Scientist: A tryptophan sits in the middle of this helical face of hemerythrin, and the starting minibinder lays two helices across it.

The target is: MAHLIWTDQMSTGIAEQDEQHKILIELINRLNDAIQERKDAEILGTVLTELSNYAVHHFGYEEALMDRHGYADTAVHKLEHQTFIEWMAGIKRKLAEEEAAVSAQVINFLRMWVTGHIMKTDRRMGQELSKIAPE

The starting design is: RRRRARRQIAALLRYLERLEDELRDDDVDDFMAEMFLRFMRRLLKEIRKLAKEVGDPEAERILRRAERSVREMEAYVERRRRRRRR

Predicted complex (target, then binder):
């Protein structure tokens, strides 16, 4: 599957957020490569853990910004973060139990979720916060 | 507050509908389909909570739409299981 490529249209207007999004995209592409190369479950699990850990770090950054500035849609934004983290945990458990291969469907969901979240939810956040206190 | 809650309900419905689109993909496996359905139910629970707080006809219309979507996806997942058992 082709790599997900960051473009300037994905920019939220917050430079640190954009840099973290680029790192998320890179990690998704590394998972895609490991799946295409048919790496074993140990390697796939390592990449999934790295992706999940970075997502938690990145969501923590966004949530701290939203909390500090009293962003109106904080609760809904956090719920999107929570469902993604829970999904990642479920995939990791399934891989550890060897019940299913990590597949193209996992990558398809990651691409769709990350792109949709960035283009809609994060950009809305960036536009609203830039009116108050840009970072 | 009522304007903020309405906006939140609409955003939750949009996210719920994105998950529905992913679930309807014929290539999705049963594990993924059940995960999407579980998240749709969680979003519905939050929509119910906010709609009760707002209590106006627009909020109720959004709630009914979300409830219908979840019911349809529950039926769809069950039909998928029956087809795969053959």
């Amino acid at each position: 599957m082709a790599h997900l490529i960051w473009t300037d249209q994905m920019s939220t207007g917050i430079a640190e957020q954009d840099e973290q999004h680029k790192i998320l995209i890179e990690l998704i592409n590394r998972l895609n490569d490991a799946i295409q190369e048919r790496k074993d479950a140990e390697i796939l699990g390592t990449v999934l853990t790295e992706l999940s850990n970075y997502a938690v770090h990145h969501f923590g950054y966004e949530e701290a910004l939203m909390d500090r500035h009293g962003y109106a849609d904080t609760a809904v934004h956090k719920l999107e973060h929570q469902t993604f983290i829970e999904w990642m945990a479920g995939i990791k458990r399934k891989l550890a139990e060897e019940e299913a291969a990590v597949s193209a469907q996992v990558i398809n969901f990651l691409r769709m979720w990350v792109t949709g979240h960035i283009m809609k939810t994060d950009r809305r956040m960036g536009q609203e916060l830039s009116k108050i206190a840009p970072e | 507050r009522r304007r903020r809650a309405r906006r939140q309900i609409a955003a939750l419905l949009r996210y719920l509908e994105r998950l529905e689109d992913e679930l309807r993909d014929d290539d999705v496996d049963d594990f993924m389909a059940e995960m999407f359905l579980r998240f749709m139910r969680r979003l519905l629970k939050e929509i119910r909570k906010l709609a009760k707080e707002v209590g106006d006809p627009e909020a109720e219309r959004i709630l009914r739409r979300a409830e219908r979507s979840v019911r349809e996806m529950e039926a769809y997942v069950e039909r998928r299981r029956r087809r795969r058992r053959r």

Colleague: That is the target's W87. All the structures and binding outcomes here are computed, not measured.

Scientist: Each mutant is compared with the working design, the best so far. What about L12N, where the binder's first helix rests on target V76?

Colleague: It is a far poorer predicted binder, with no reliable pose. A polar amide probably suits the valine's greasy surface badly.

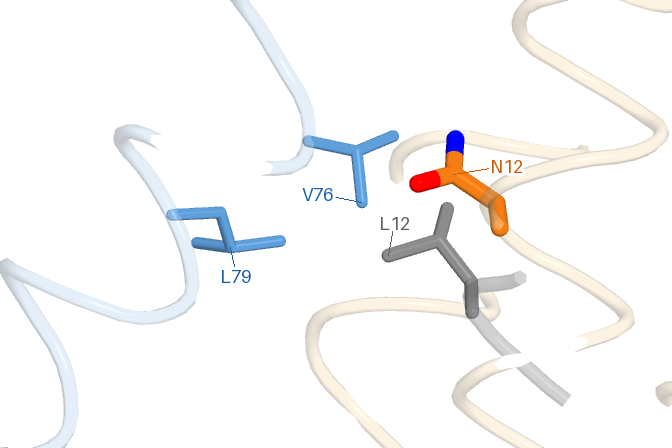
L12N near target V76 and L79, with the old side chain gray, the new one orange and target residues blue. The close-ups each come from a single predicted structure, whose polar contacts are dashed; the description keeps to bonds found in a majority of the models.

Scientist: R7E? The arginine forms a salt bridge with target D73 and lies near target R124.

Colleague: That is predicted to weaken binding. The glutamate finds no lasting partner, and D73 likely repels it.

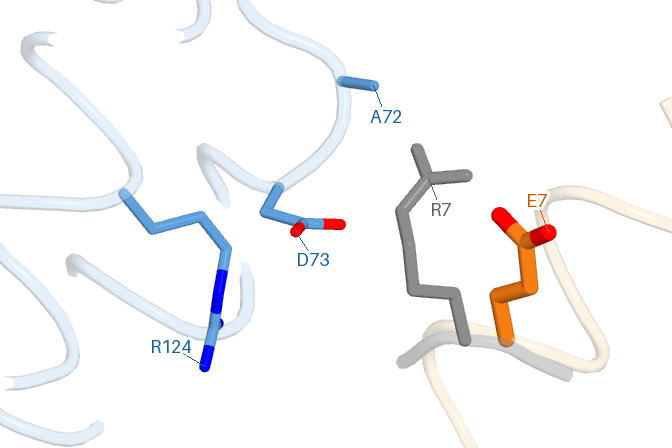
R7E with target A72, D73 and R124.

Scientist: Take R7I, F31S and E46W together. Besides R7's bridge, F31 lies against target G90, I91 and K94, and E46 against target L79.

Colleague: The mutant is a poorer predicted binder and has no dependable pose. Losing the bridge or the ring could matter, but their effects can't be separated.

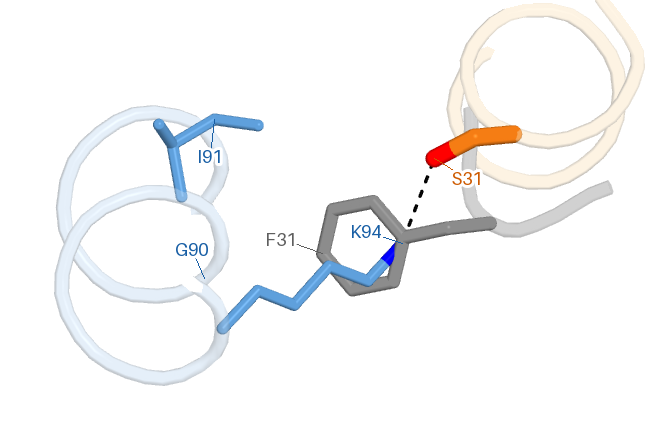
F31S with target G90, I91 and K94.

Scientist: And R4F, whose arginine leans on target A72?

Colleague: It is predicted to weaken binding. The placement is uncertain, so contacts offer no explanation.

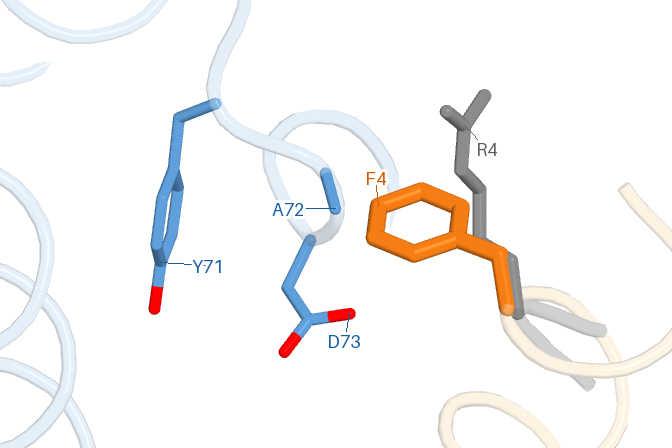
R4F laid onto the earlier design's pose, with target Y71, A72 and D73.

Scientist: Suppose we combine R4L, F31W and F39Y. R4 and F31 sit as before, and F39 covers target T83, E86 and W87.

Colleague: That gives a poorer predicted binder, again without a trustworthy pose. No single edit can be blamed.

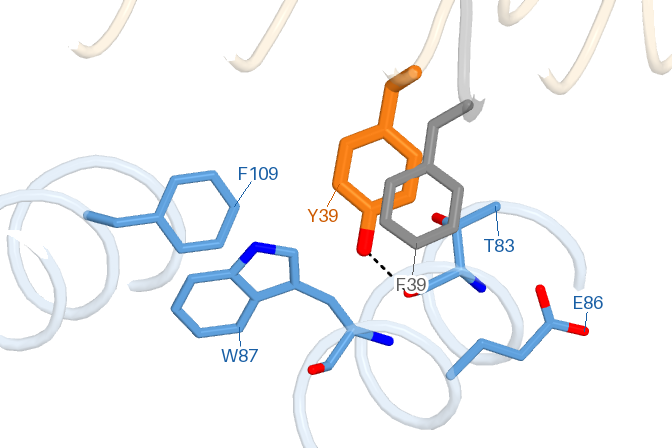
F39Y with target T83, E86, W87 and F109.

Scientist: What of Y15F, F36L and R42E? Y15 touches target E80 and hydrogen-bonds to T83 and W113. F36 meets target F109, while R42 touches target L79, hydrogen-bonds to Q82 and pairs with E86.

Colleague: Together they are predicted to weaken binding greatly, and the pose is unresolved. Removing a hydroxyl, shrinking a hydrophobe and placing an acid near E86 could each contribute.

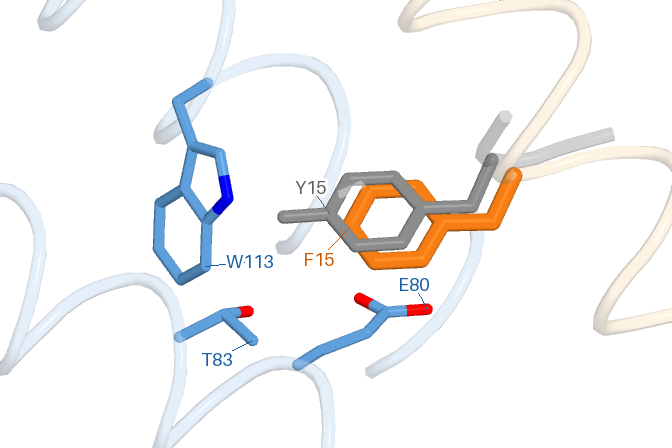
Y15F with target E80, T83 and W113.

Scientist: R4H, back at the contact with target A72?

Colleague: It is a poorer predicted binder. Histidine still reaches A72, though binder R42 loses touch with target L79. Nothing there clearly explains the decline.

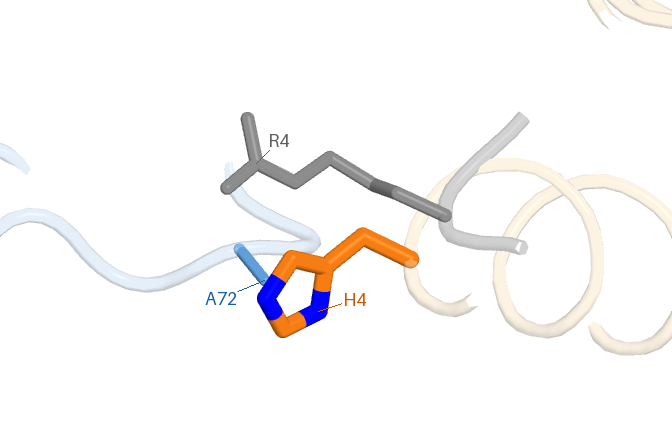
R4H with target A72.

Scientist: How about F31W alone, in the second helix, against target G90, I91 and K94?

Colleague: This one is predicted to strengthen binding and becomes the working design. Tryptophan meets the same residues, and its broader ring probably covers them more fully, with glycine leaving room. The earlier triple mutant concealed that benefit.

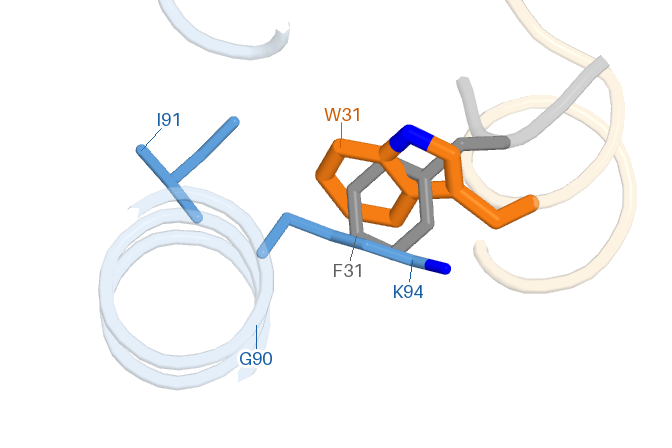
F31W with target G90, I91 and K94.

Scientist: M35F? The methionine lies over target W87 and G90.

Colleague: The result is a poorer predicted binder, although phenylalanine keeps both partners. Perhaps a flexible chain fits beside W87 better than a rigid ring.

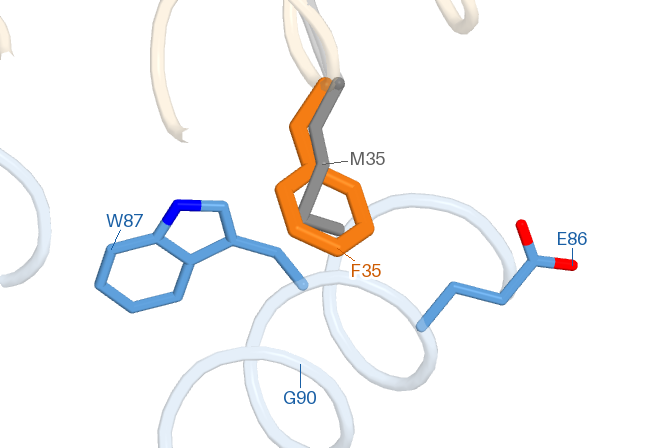
M35F with target E86, W87 and G90.

Scientist: Y15N changes the tyrosine that touches target E80 and hydrogen-bonds to T83 and W113.

Colleague: It is predicted to weaken binding. Asparagine touches and hydrogen-bonds to E80, but seems too short to reach the other partners.

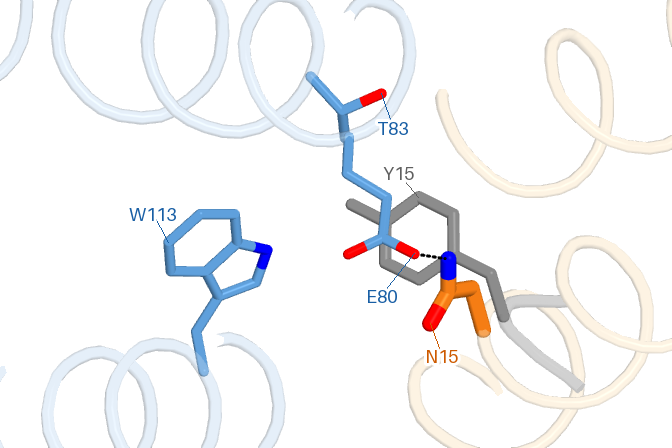
Y15N with target E80, T83 and W113.

Scientist: In the binder's loop, V28 only grazes target Q105. What does V28F do?

Colleague: It makes a better predicted binder, so it joins F31W in the working design. The ring settles against target F109, probably burying hydrophobic surface that valine couldn't reach. Binder R18 also gains a hydrogen bond to target T121, while binder Q8 loses one to target A72's backbone.

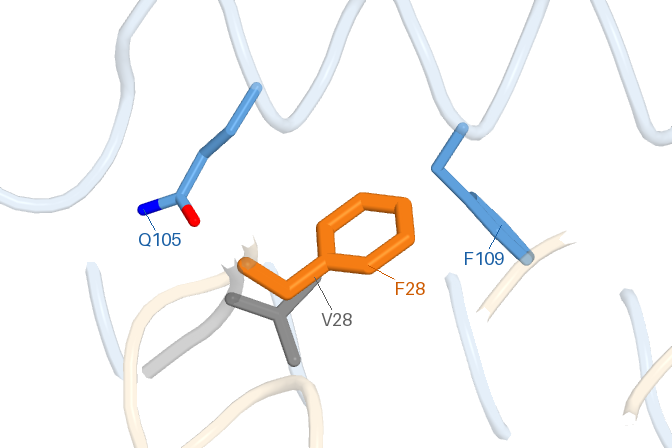
V28F with target Q105 and F109.

Scientist: Consider R7L, R18S and D27S. R7 touches target A72 and pairs with D73. R18 pairs with target E80, touches G116 and bonds to T121, and D27 just brushes target Q105.

Colleague: That mutant is a much poorer predicted binder. L7 and S18 hold no stable contacts, S27 still skims Q105, and binder D26 loses its hydrogen bond to target N108. The lost salt bridges are plausible causes, though neither is isolated.

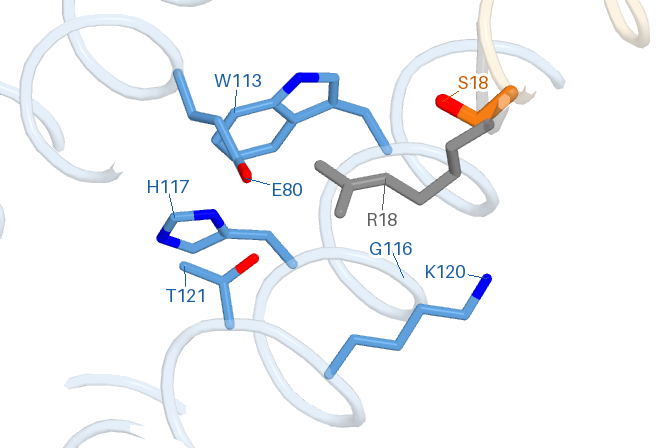
R18S with target E80, W113, G116, H117, K120 and T121.

Scientist: Now R7S, E22Y and D26V. R7 has those same partners, E22 rests on target M112, and D26 touches and hydrogen-bonds to target N108.

Colleague: The set is predicted to strengthen binding, and all three enter the working design. S7 hydrogen-bonds to D73. Y22 lies against target M112 and W113 and bonds to M112's backbone, while V26 contacts N108 and M112. Less polar neighbors plausibly suit that methionine better than acids do, but the credit belongs to the group.

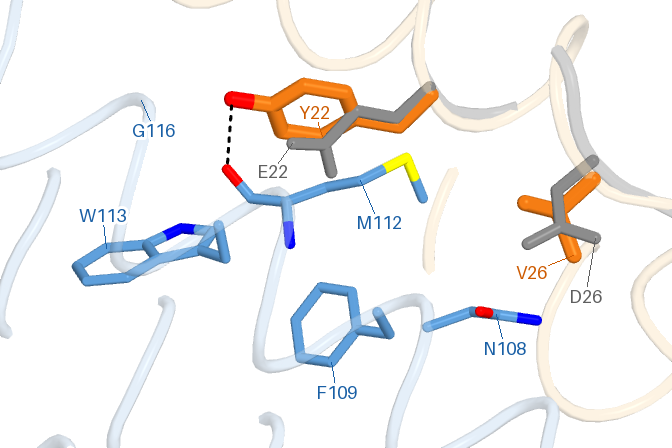
E22Y and D26V with target N108, F109, M112, W113 and G116.

Scientist: What happens with L12F, M35F and E46H? L12 sits on target V76, M35 on target W87 and G90, and E46 now has no steady partner.

Colleague: They are predicted to weaken binding sharply. F12 spreads over target A75, V76 and L79, F35 meets E86 and W87, and H46 reaches L79. Meanwhile binder S7, Q8 and L19 lose their contacts with target D73, V76 and W87, respectively. The added bulk may unseat the first helix.

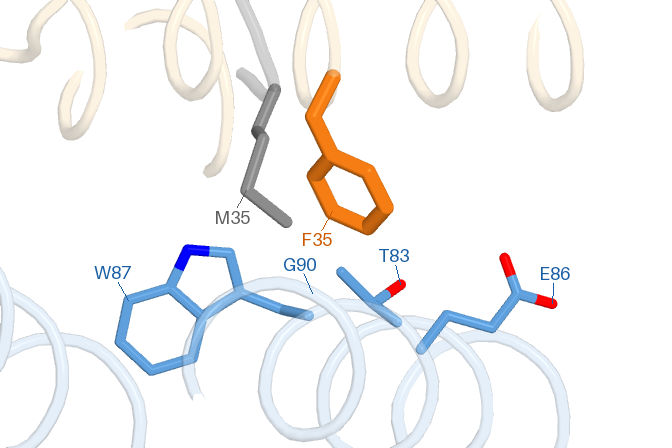
M35F with target T83, E86, W87 and G90.

Scientist: Y15F by itself? The tyrosine now touches target E80 and T83, with hydrogen bonds to T83 and W113.

Colleague: It is a far poorer predicted binder. The ring keeps its contacts with E80 and T83, but the hydrogen bonds disappear. Taken with Y15N, this suggests the site needs a hydroxyl held at the ring's full reach.

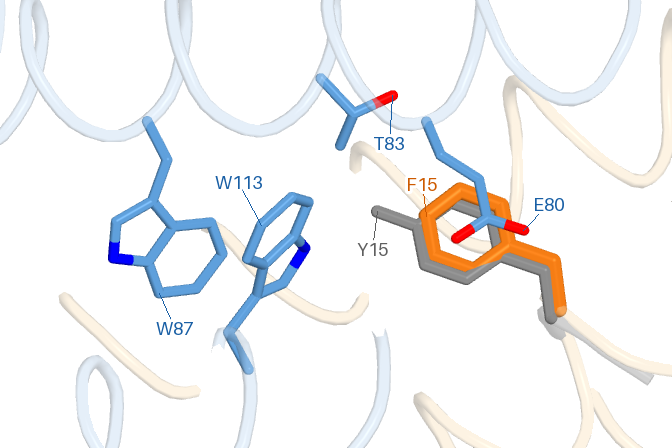
Y15F with target E80, T83, W87 and W113.

Scientist: R18A? This arginine pairs with target E80, lies along K120 and hydrogen-bonds to T121.

Colleague: That edit is predicted to weaken binding. Alanine keeps none of those interactions, and binder V26 and F28 slip off target M112. Arginine's length and charge probably help secure this stretch.

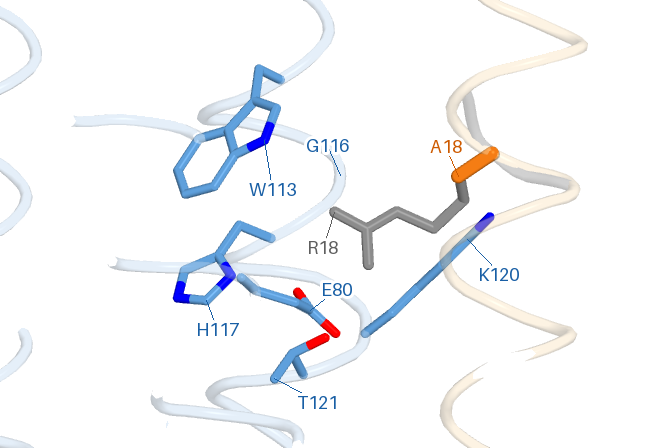
R18A with target E80, W113, G116, H117, K120 and T121.

Scientist: And M35F alone on the current working design, where methionine still covers target W87 and G90?

Colleague: Once more it is a poorer predicted binder with the same partners. The contacts don't reveal why, though the repeat supports a preference for methionine's shape.

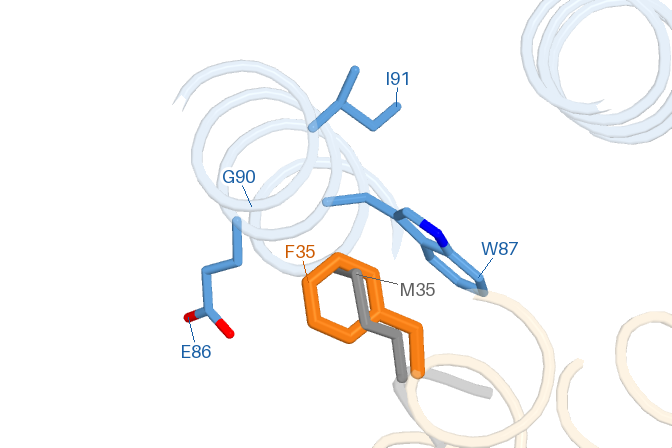
M35F with target E86, W87, G90 and I91.

Scientist: S7R restores the original residue, replacing a serine that hydrogen-bonds to target D73.

Colleague: Predicted binding is essentially unchanged, so serine stays. Arginine regains target A72 and the salt bridge to D73. Either partner seems to satisfy the aspartate, which suggests the earlier gain came from E22Y, D26V or both.

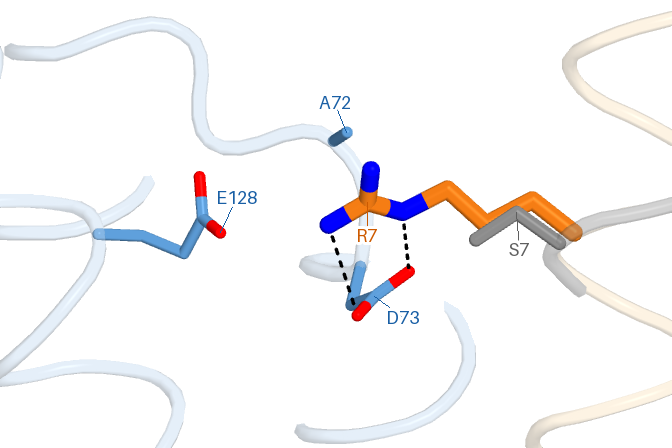
S7R with target A72, D73 and E128.

Scientist: R14Y? That arginine sits near target R124, another positive charge.

Colleague: It is predicted to weaken binding substantially. Tyrosine lies against target K120, but binder R18 loses its contact there. Binder S7 also loses target D73, and binder A11 loses target V76. The ring may shift the helix, outweighing any relief from repulsion.

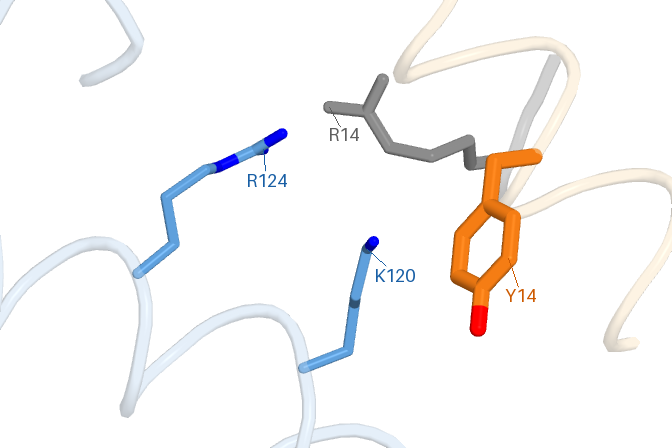
R14Y with target K120 and R124.

Scientist: So which design is best overall?

Colleague: The one carrying R7S, E22Y, D26V, V28F and F31W. It is a far better predicted binder than the start, and its interface is modelled with confidence.

Its sequence is: RRRRARSQIAALLRYLERLEDYLRDVDFDDWMAEMFLRFMRRLLKEIRKLAKEVGDPEAERILRRAERSVREMEAYVERRRRRRRR

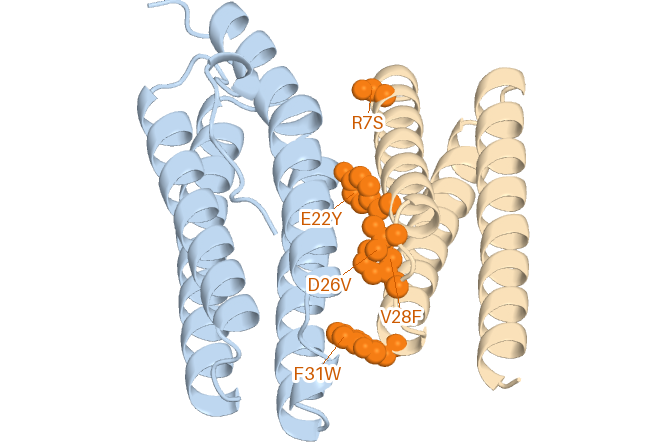
The final complex, with the target pale blue, the binder pale orange and side chains that differ from the start as orange spheres.

Scientist: What does this target want from a binder?

Colleague: The predictions favor hydrophobic coverage with well-placed polar partners. Binder W31 supplies a broad ring over target I91 and K94, and F28 another against target F109. Flexible M35 lies on target W87, flanked by binder F36 and F39, which were never changed alone. Binder Y22 and V26 are favored as a pair around target M112, and L12 suits target V76.

Among the polar contacts, the predictions favor tyrosine at binder position 15 for target T83 and W113, arginine at 18 for target E80 and T121, and serine or arginine at 7 for target D73. They disfavor an acid at 7, asparagine at 12, phenylalanine at 35 and loss of the hydroxyl at 15. They also favor keeping the arginines at 4 and 14, even though those contacts look unremarkable.